A binder for this site on the hydrogenase maturation factor HypA, from Planctomycetota, had to cover a largely helical surface of mixed character. Phenylalanine, valine, alanine and leucine side chains offered a nonpolar patch, but acidic residues and an arginine lay around it, so shape and charge had to be matched together. Every structure and every judgement about binding given here came from computational prediction rather than measurement.

Target sequence: MHEVALVESLLQSVQEHIHDSGVTGQVRRVEVVIGRLSGVVPEAFRFAFEVLSPDVLGPGCELVIREIPAVCRCRQCGAVSELSEMILYCPRCQSDDVLIEGGRDLLLQSIELDEEAESGDPRPGEPD

Starting binder sequence: QLSESEEAKEEYRYMEVFFEIVERRRKKRGGDRPLTSEEMEELYERMAEAFKKYLERRRAAAAQ

Predicted structure:
């Protein structure tokens, strides 16, 4: 359910980035970072992308997904720990005075475009 | 290696994604009309292709 909406938002973001940069070309590859606490199922996200992306970016665009863990920042001992599961305490000192960062976001990491022929084809019959 | 229950949960998720896509396309067309036969056929073909790729990834993982 939410994966479809997230893919639509991602595709809009890709279009906006390309528009703002002024770069032209066919989008070949999109890389995203998905946090483990985001609630996003990577295979569902990929499925939605494969169905939706041809309408927006054209055929043949690859999706690369990178998952990142959540980070626990303890305010008691100052430790920064990576979490493999959702816990609400510092794994180092067991304090409950912690900040859980990352892992809730979906981030557009990169966009790769195909090399395209320039609009003015070179020398198609130059006059002498 | 996935159990039968885990495989069923993954396949159910693909159906949920499909229904959500159909619903969002219907809303874009004004919300009160069903998708045309052509629109449904296009989505079904893309869904079938994407599902085939999913099955290939699952089969490859099971083989290793």
């Amino acid at each position: 359910m939410h994966e479809v909406a997230l893919v639509e938002s991602l595709l809009q973001s890709v279009q906006e980035h390309i528009h703002d940069s002024g770069v032209t070309g066919q989008v070949r590859r999109v890389e995203v970072v998905i946090g483990r606490l985001s609630g996003v199922v990577p295979e569902a996200f990929r499925f939605a992308f494969e169905v939706l992306s041809p309408d927006v970016l054209g055929p043949g665009c690859e999706l690369v997904i990178r998952e990142i863990p959540a980070v626990c920042r303890c305010r008691q001992c100052g430790a920064v720990s990576e979490l493999s599961e959702m816990i609400l305490y510092c794994p180092r000192c067991q304090s409950d005075d912690v900040l859980i960062e990352g892992g809730r976001d979906l981030l557009l990491q990169s966009i790769e475009l195909d090399e395209e022929a320039e609009s003015g084809d070179p020398r198609p019959g130059e006059p002498d | 290696q996935l159990s039968e229950s885990e495989e069923a949960k993954e396949e159910y998720r693909y159906m949920e994604v499909f229904f959500e896509i159909v619903e969002r396309r219907r809303k874009k067309r004004g919300g009160d009309r069903p998708l045309t036969s052509e629109e449904m056929e296009e989505l079904y073909e893309r869904m079938a292709e994407a599902f085939k790729k999913y099955l290939e990834r699952r089969r490859a993982a099971a083989a290793q």

The 64-residue minibinder met the target with two helices. Its first helix ran past target Met1, Val4, Glu8 and Phe47, and its second lay along the target stretch from Glu43 to Asp55. A script chose the substitutions and applied them to the running best, initially the starting design. Substitution names always refer to the binder.

The binder was altered by Phe18Met, and its predicted grip on the target was thereby tightened. In the first helix, Phe18 had only grazed target Phe47, whereas methionine packed against it, perhaps because a flexible chain could follow the face of the ring more closely. Binder Tyr14 also gained a hydrogen bond to the backbone of target Glu43, although contacts with target Val41 and Ala44 were lost. This candidate became the running best.

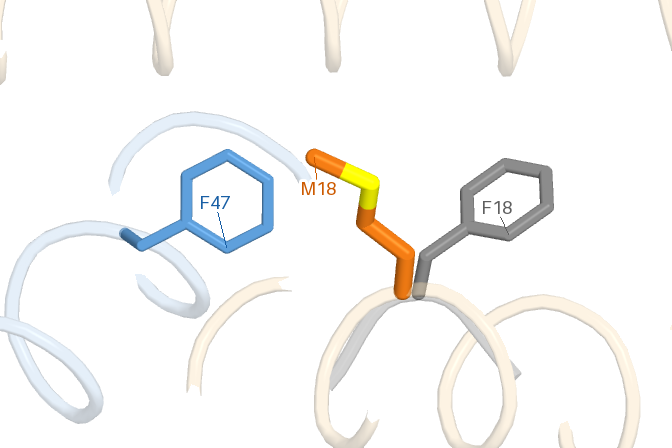
Phe18Met beside target Phe47, with the old side chain in gray, the new one in orange and target residues in blue. Only one of the repeated predictions is pictured each time, with dashes for its possible hydrogen bonds; some don't hold up in repeat predictions, and the text doesn't count them.

When Val17Phe + Arg24Tyr + Phe51Tyr was made, predicted binding was far poorer, and the binder could no longer be placed reliably. Binder Val17 had nestled among target Val4, Phe47 and Ala48, Arg24 had formed a salt bridge with target Glu8, and Phe51 had brushed target Phe47. Crowding at position 17 and loss of the charge pair were both plausible causes, but the effects could not be separated.

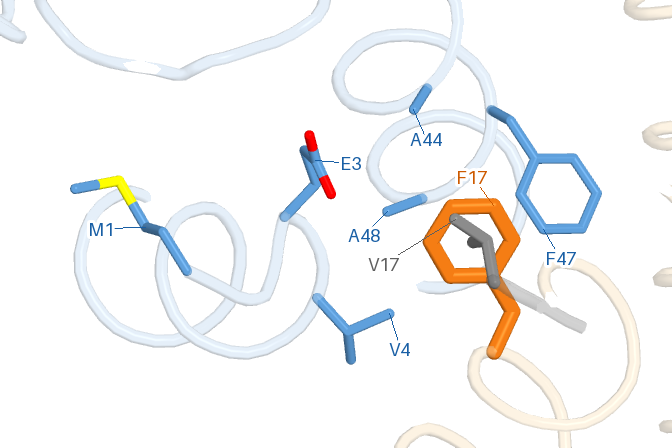
Val17Phe with nearby target residues, including Val4, Phe47 and Ala48.

The binder bearing Glu20Asp performed like the running best in the predictions and was not kept. Glu20, in the first helix, had rested against target Met1 and Val4. The shorter aspartate retained the charge and the Val4 contact, while binder Arg13 regained target Val41. Reaching Met1 from this position seemed dispensable.

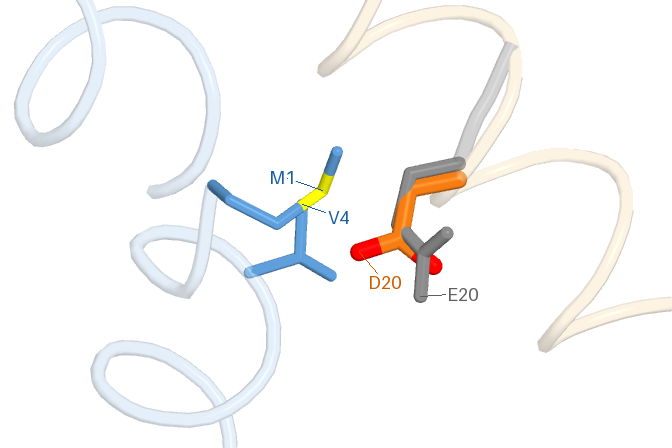
Glu20Asp next to target Met1 and Val4.

Applied to the running best, Arg57Tyr strongly disfavored modelled binding and left no trustworthy arrangement of the complex. Arg57, late in the second helix, had formed salt bridges with target Glu43 and Glu50 while lying against the like-charged target Arg46. A neutral tyrosine removed that possible repulsion but could not pair with the carboxylates, which suggested that the attraction mattered more.

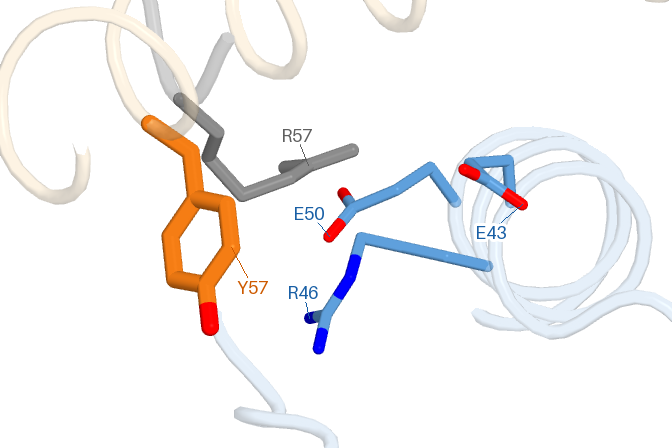
Arg57Tyr among target Glu43, Arg46 and Glu50.

With Glu42Tyr in place, the binder appeared to match the running best in predicted binding. Glu42, in the second helix, had placed its negative charge near target Asp55, whereas tyrosine packed against that aspartate and hydrogen-bonded to it. Elsewhere, binder Arg13 picked up target Val41 and binder Tyr54 lost touch with target Glu43. The more agreeable local chemistry brought no net gain, and the glutamate stayed.

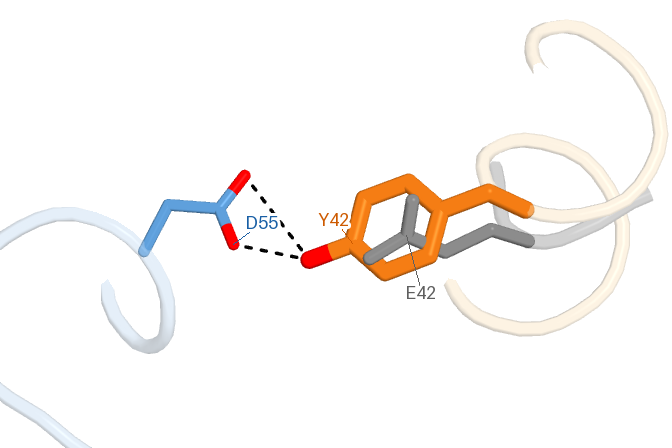
Glu42Tyr beside target Asp55.

Arg57Asp appeared to impair computed binding severely, and no dependable complex emerged. The substitution put a short acidic side chain where arginine had linked target Glu43 and Glu50. Any attraction to target Arg46 was probably outweighed by the lost salt bridges and by repulsion from the glutamates.

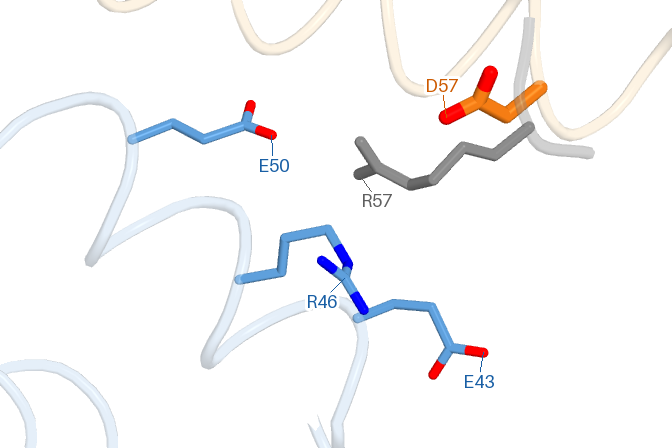
Arg57Asp with target Glu43, Arg46 and Glu50.

The binder was then altered by Arg57Glu, which greatly loosened its predicted grip and again left its position uncertain. Glutamate reached farther than aspartate but brought the same negative charge toward target Glu43 and Glu50. Extra length therefore seemed no remedy for the missing positive charge.

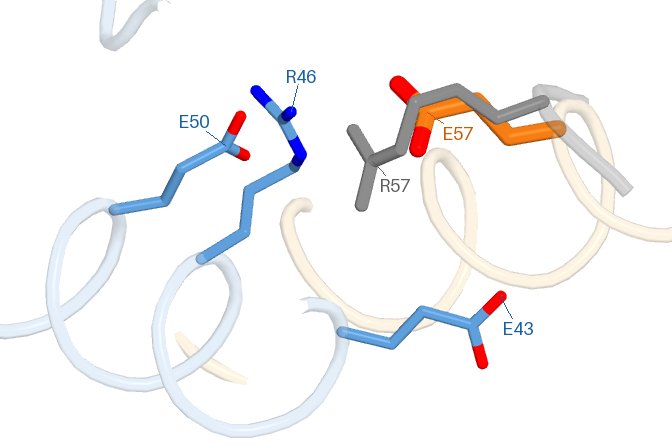
Arg57Glu in the vicinity of target Glu43, Arg46 and Glu50.

When Arg13His + Arg24Tyr + Arg46Lys was made, binding was expected to be far poorer, with no convincing bound structure. Binder Arg13, Arg24 and Arg46 had paired with target Glu3, Glu8 and Asp55, respectively. Histidine, mostly uncharged at neutral pH, and tyrosine were unlikely to sustain such pairs. Arg24Tyr had also been present in an earlier candidate that lost its place on the target, which made it a suspect, although it was never examined alone.

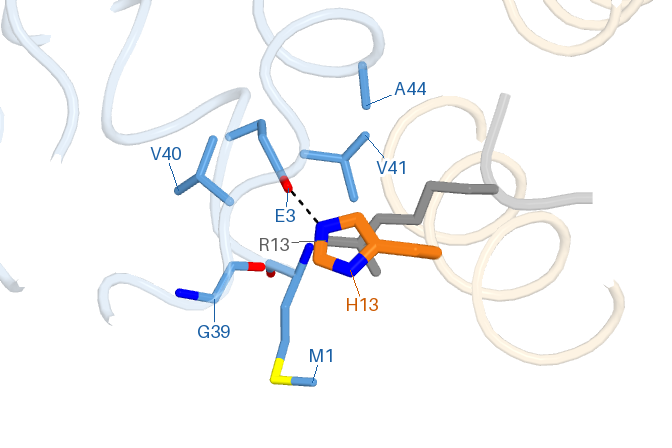
Arg13His near target Met1, Glu3, Val41 and Ala44.

The binder bearing Glu20Asp + Arg33Ile + Arg46Lys underperformed the running best in the models. In the second helix, Lys46 kept the salt bridge to target Asp55 but lost the arginine's packing on target Val51 and its hydrogen bond to that residue's backbone. Asp20 again let go of target Met1, and loop position 33 had no lasting contact in either form. Because Glu20Asp alone had been neutral, the lysine was the likeliest cause, though the loop change could not be excluded.

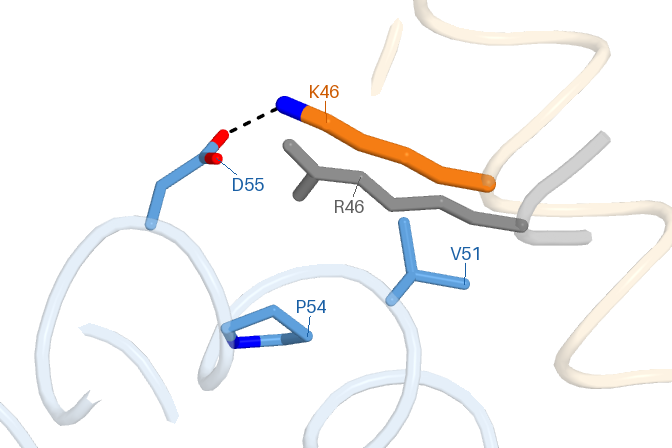
Arg46Lys alongside target Val51, Pro54 and Asp55.

Applied to the running best, Arg13Lys was predicted to be binding-neutral and was not carried forward. Lysine preserved the salt bridge from the first helix to target Glu3 and added packing against target Ala44. Either long, positively charged side chain seemed able to serve here.

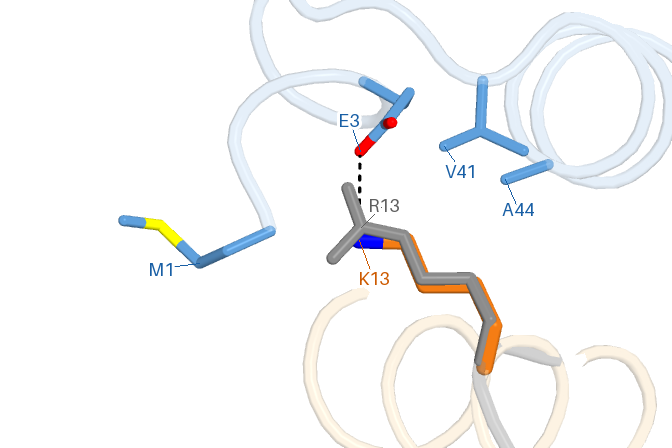
Arg13Lys with target Met1, Glu3, Val41 and Ala44.

With Phe19Gly + Arg25Ala + Ala60Lys in place, the binder appeared to outbind the running best in the predictions and took its place. Positions 19 and 60 made no persistent target contact before or after, and Ala25 gave up the arginine's salt bridge with target Asp55. Binder Tyr14 lost its side-chain hydrogen bond to target Glu43, while binder Glu42 no longer sat close to the like-charged target Asp55. That relief may have helped, but the contacts did not clearly explain the gain, and no single substitution could be credited.

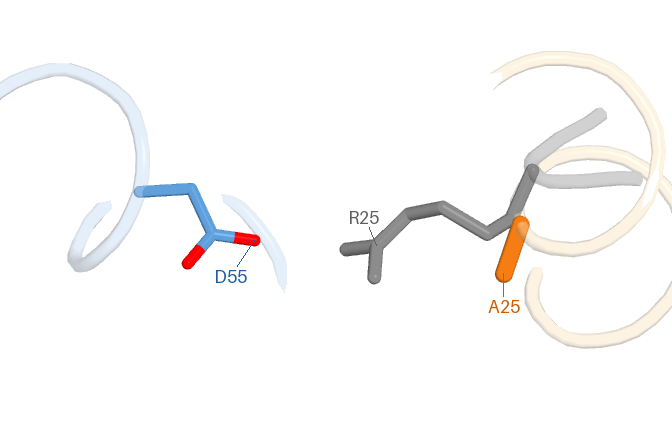
Arg25Ala and target Asp55.

Arg57Trp appeared to impair modelled binding greatly, leaving the binder without a well-defined position. The indole was large and could donate a hydrogen bond, but it had no charge to offer target Glu43 and Glu50. Aromatic and acidic replacements had now fared alike, consistent with a need for the arginine's salt bridges.

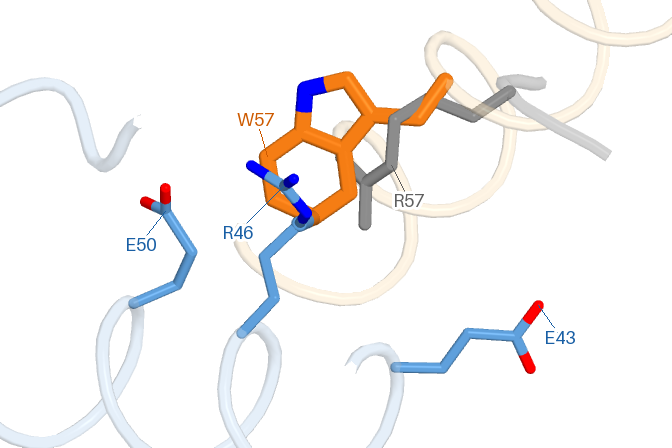
Arg57Trp set against target Glu43, Arg46 and Glu50.

The binder was altered by Met18Leu, and its computed grip was loosened so far that no reliable complex remained. Met18 had packed on target Phe47. Leucine was similarly nonpolar and similar in size, but its branched chain may have fitted less readily against the ring. Since phenylalanine had also ranked below methionine, shape and flexibility seemed important, although the contacts did not account for so large a loss.

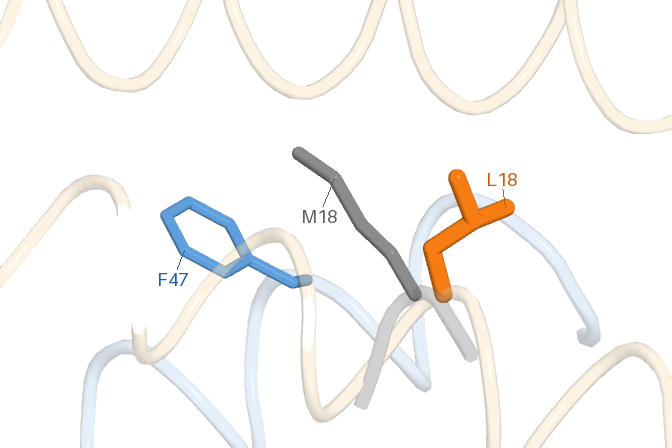
Met18Leu next to target Phe47.

When Arg13Lys was made again, on the updated running best, predicted binding was comparable. Here the arginine had also hydrogen-bonded to the backbone of target Met1. Lysine lost that bond but kept the salt bridge to target Glu3 and the packing on target Val41, and it added target Ala44. Binder Tyr14 recovered its side-chain hydrogen bond to target Glu43. The exchange was roughly even, and arginine was retained.

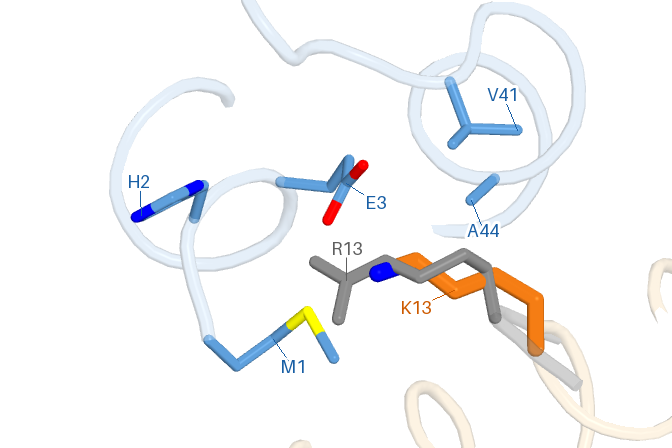
Arg13Lys among target Met1, His2, Glu3, Val41 and Ala44.

The binder bearing Arg13Thr was predicted to underperform the running best. The short, neutral threonine lost the arginine's contacts with target Met1, Glu3 and Val41 and only skimmed target Ala44. Binder Glu10 and Ala50 also drew away from target Glu43 and Glu50, respectively. Set beside the lysine results, this suggested that position 13 benefited from reach and positive charge.

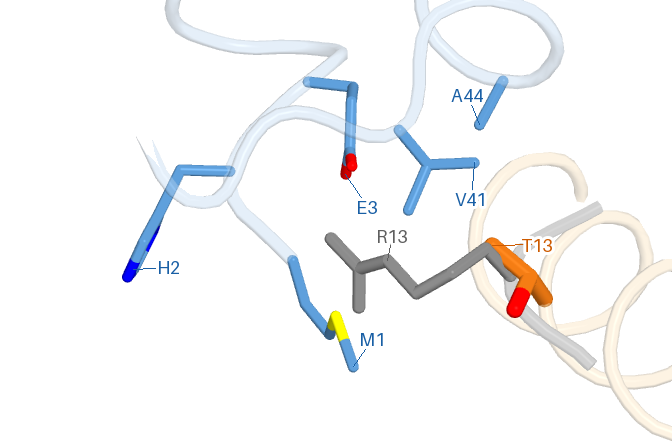
Arg13Thr with target Met1, His2, Glu3, Val41 and Ala44.

Applied to the running best, Arg46Gly strongly disfavored predicted binding. Glycine made only marginal contact with target Val51, losing both the hydrogen bond to its backbone and the salt bridge to target Asp55, and it may also have weakened the second helix. Binder Ala50 lost its packing on target Glu50, and a regained hydrogen bond from binder Tyr14 to target Glu43 did not compensate. Together with the lysine-containing candidates, this pointed to a role for the guanidinium group, which can engage a carboxylate and a backbone carbonyl at once.

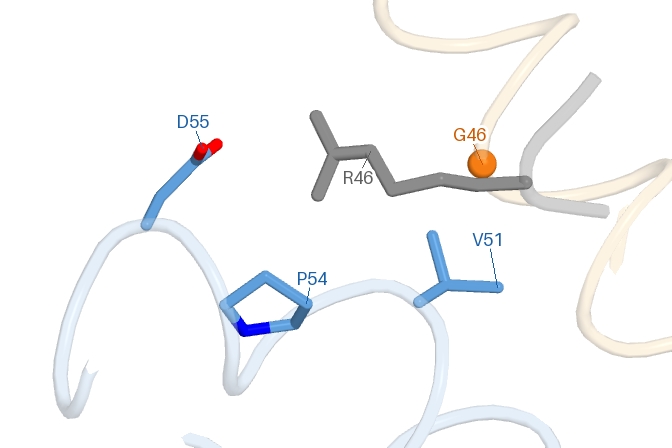
Arg46Gly near target Val51, Pro54 and Asp55.

With Tyr14Ile in place, the binder appeared to outbind the running best by a wide margin in the models. Tyr14, in the first helix, had packed on target Glu43 and Phe47 and hydrogen-bonded to the Glu43 backbone. Isoleucine gave up the bond but kept the packing and extended it to target Ala44. Binder Phe51 also settled onto target Phe47, although binder Ala50 lost target Glu50. The compact side chain probably let the nonpolar surfaces fit together more snugly. This candidate became the running best.

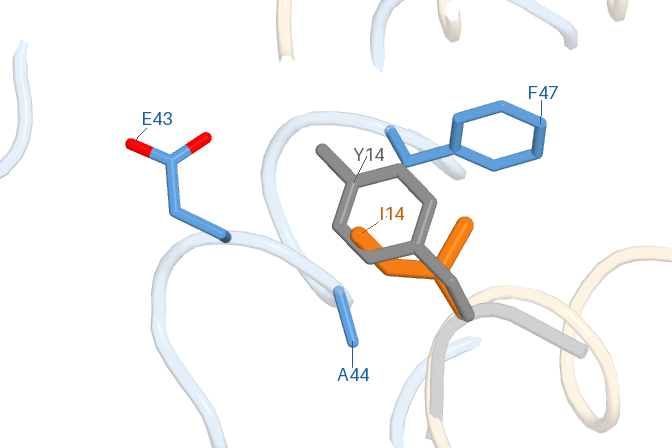
Tyr14Ile against target Glu43, Ala44 and Phe47.

Glu20Asp + Ile21Leu + Lys53Arg appeared to have no effect on predicted binding and was not adopted. Asp20 exchanged packing on target Met1 for a hydrogen bond to its backbone. Leu21, in the first helix, added target Phe47 and Leu52 to the isoleucine's contacts with target Val4 and Val51, while position 53 still only brushed target Glu50. The broader contact brought no net advantage, though opposing effects could have cancelled.

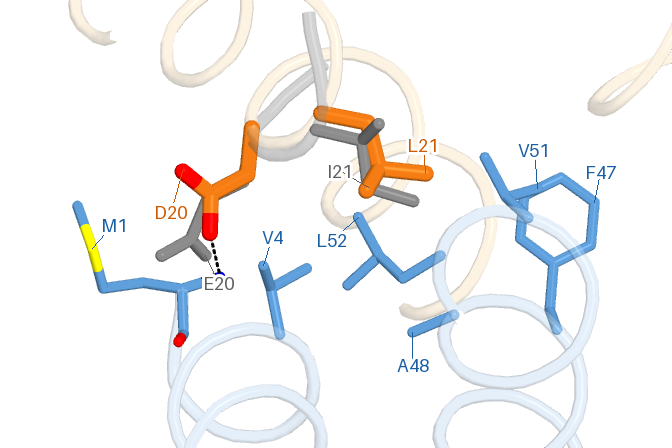
Ile21Leu and Glu20Asp with target Met1, Val4, Phe47, Ala48, Val51 and Leu52.

The best design overall carried Tyr14Ile + Phe18Met + Phe19Gly + Arg25Ala + Ala60Lys. It was predicted to bind far better than the starting design, and its interface was modelled with confidence.

Final binder sequence: QLSESEEAKEEYRIMEVMGEIVERARKKRGGDRPLTSEEMEELYERMAEAFKKYLERRRKAAAQ

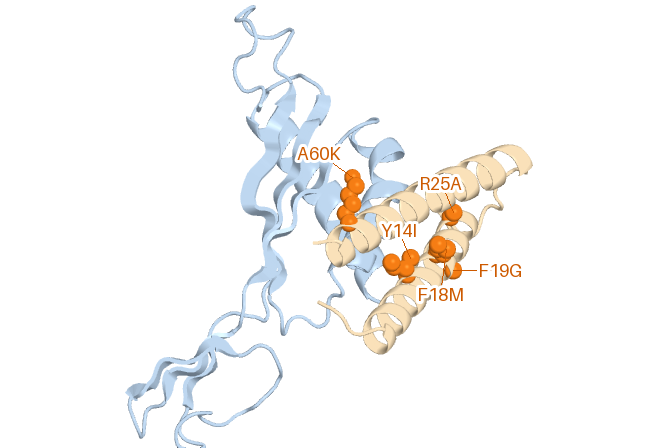
The whole final complex, with the target in pale blue, the binder in pale orange and the side chains that differ from the start as orange spheres.

Taken together, the predictions favored a close-fitting nonpolar center around target Phe47, built from binder Ile14, Val17, Met18, Met47, Ala50 and Phe51, with Ile21 covering target Val4 and Val51. Position 14 did better with a compact aliphatic side chain than with tyrosine, and position 18 with flexible methionine than with phenylalanine or, especially, leucine.

Around that center, the predictions favored long, positive side chains facing the target's acids: Arg57 for target Glu43 and Glu50, Arg46 for target Asp55 and the Val51 backbone, and arginine or lysine at position 13 for target Glu3. They disfavored acidic or aromatic residues at 57, glycine and possibly lysine at 46, and threonine at 13. Keeping binder Val17 and the pairing of binder Arg24 with target Glu8 also seemed prudent, although aromatic replacements there were seen only in combinations. Positions 20 and 42 tolerated the changes tried, and the salt bridge from position 25 proved dispensable in the models.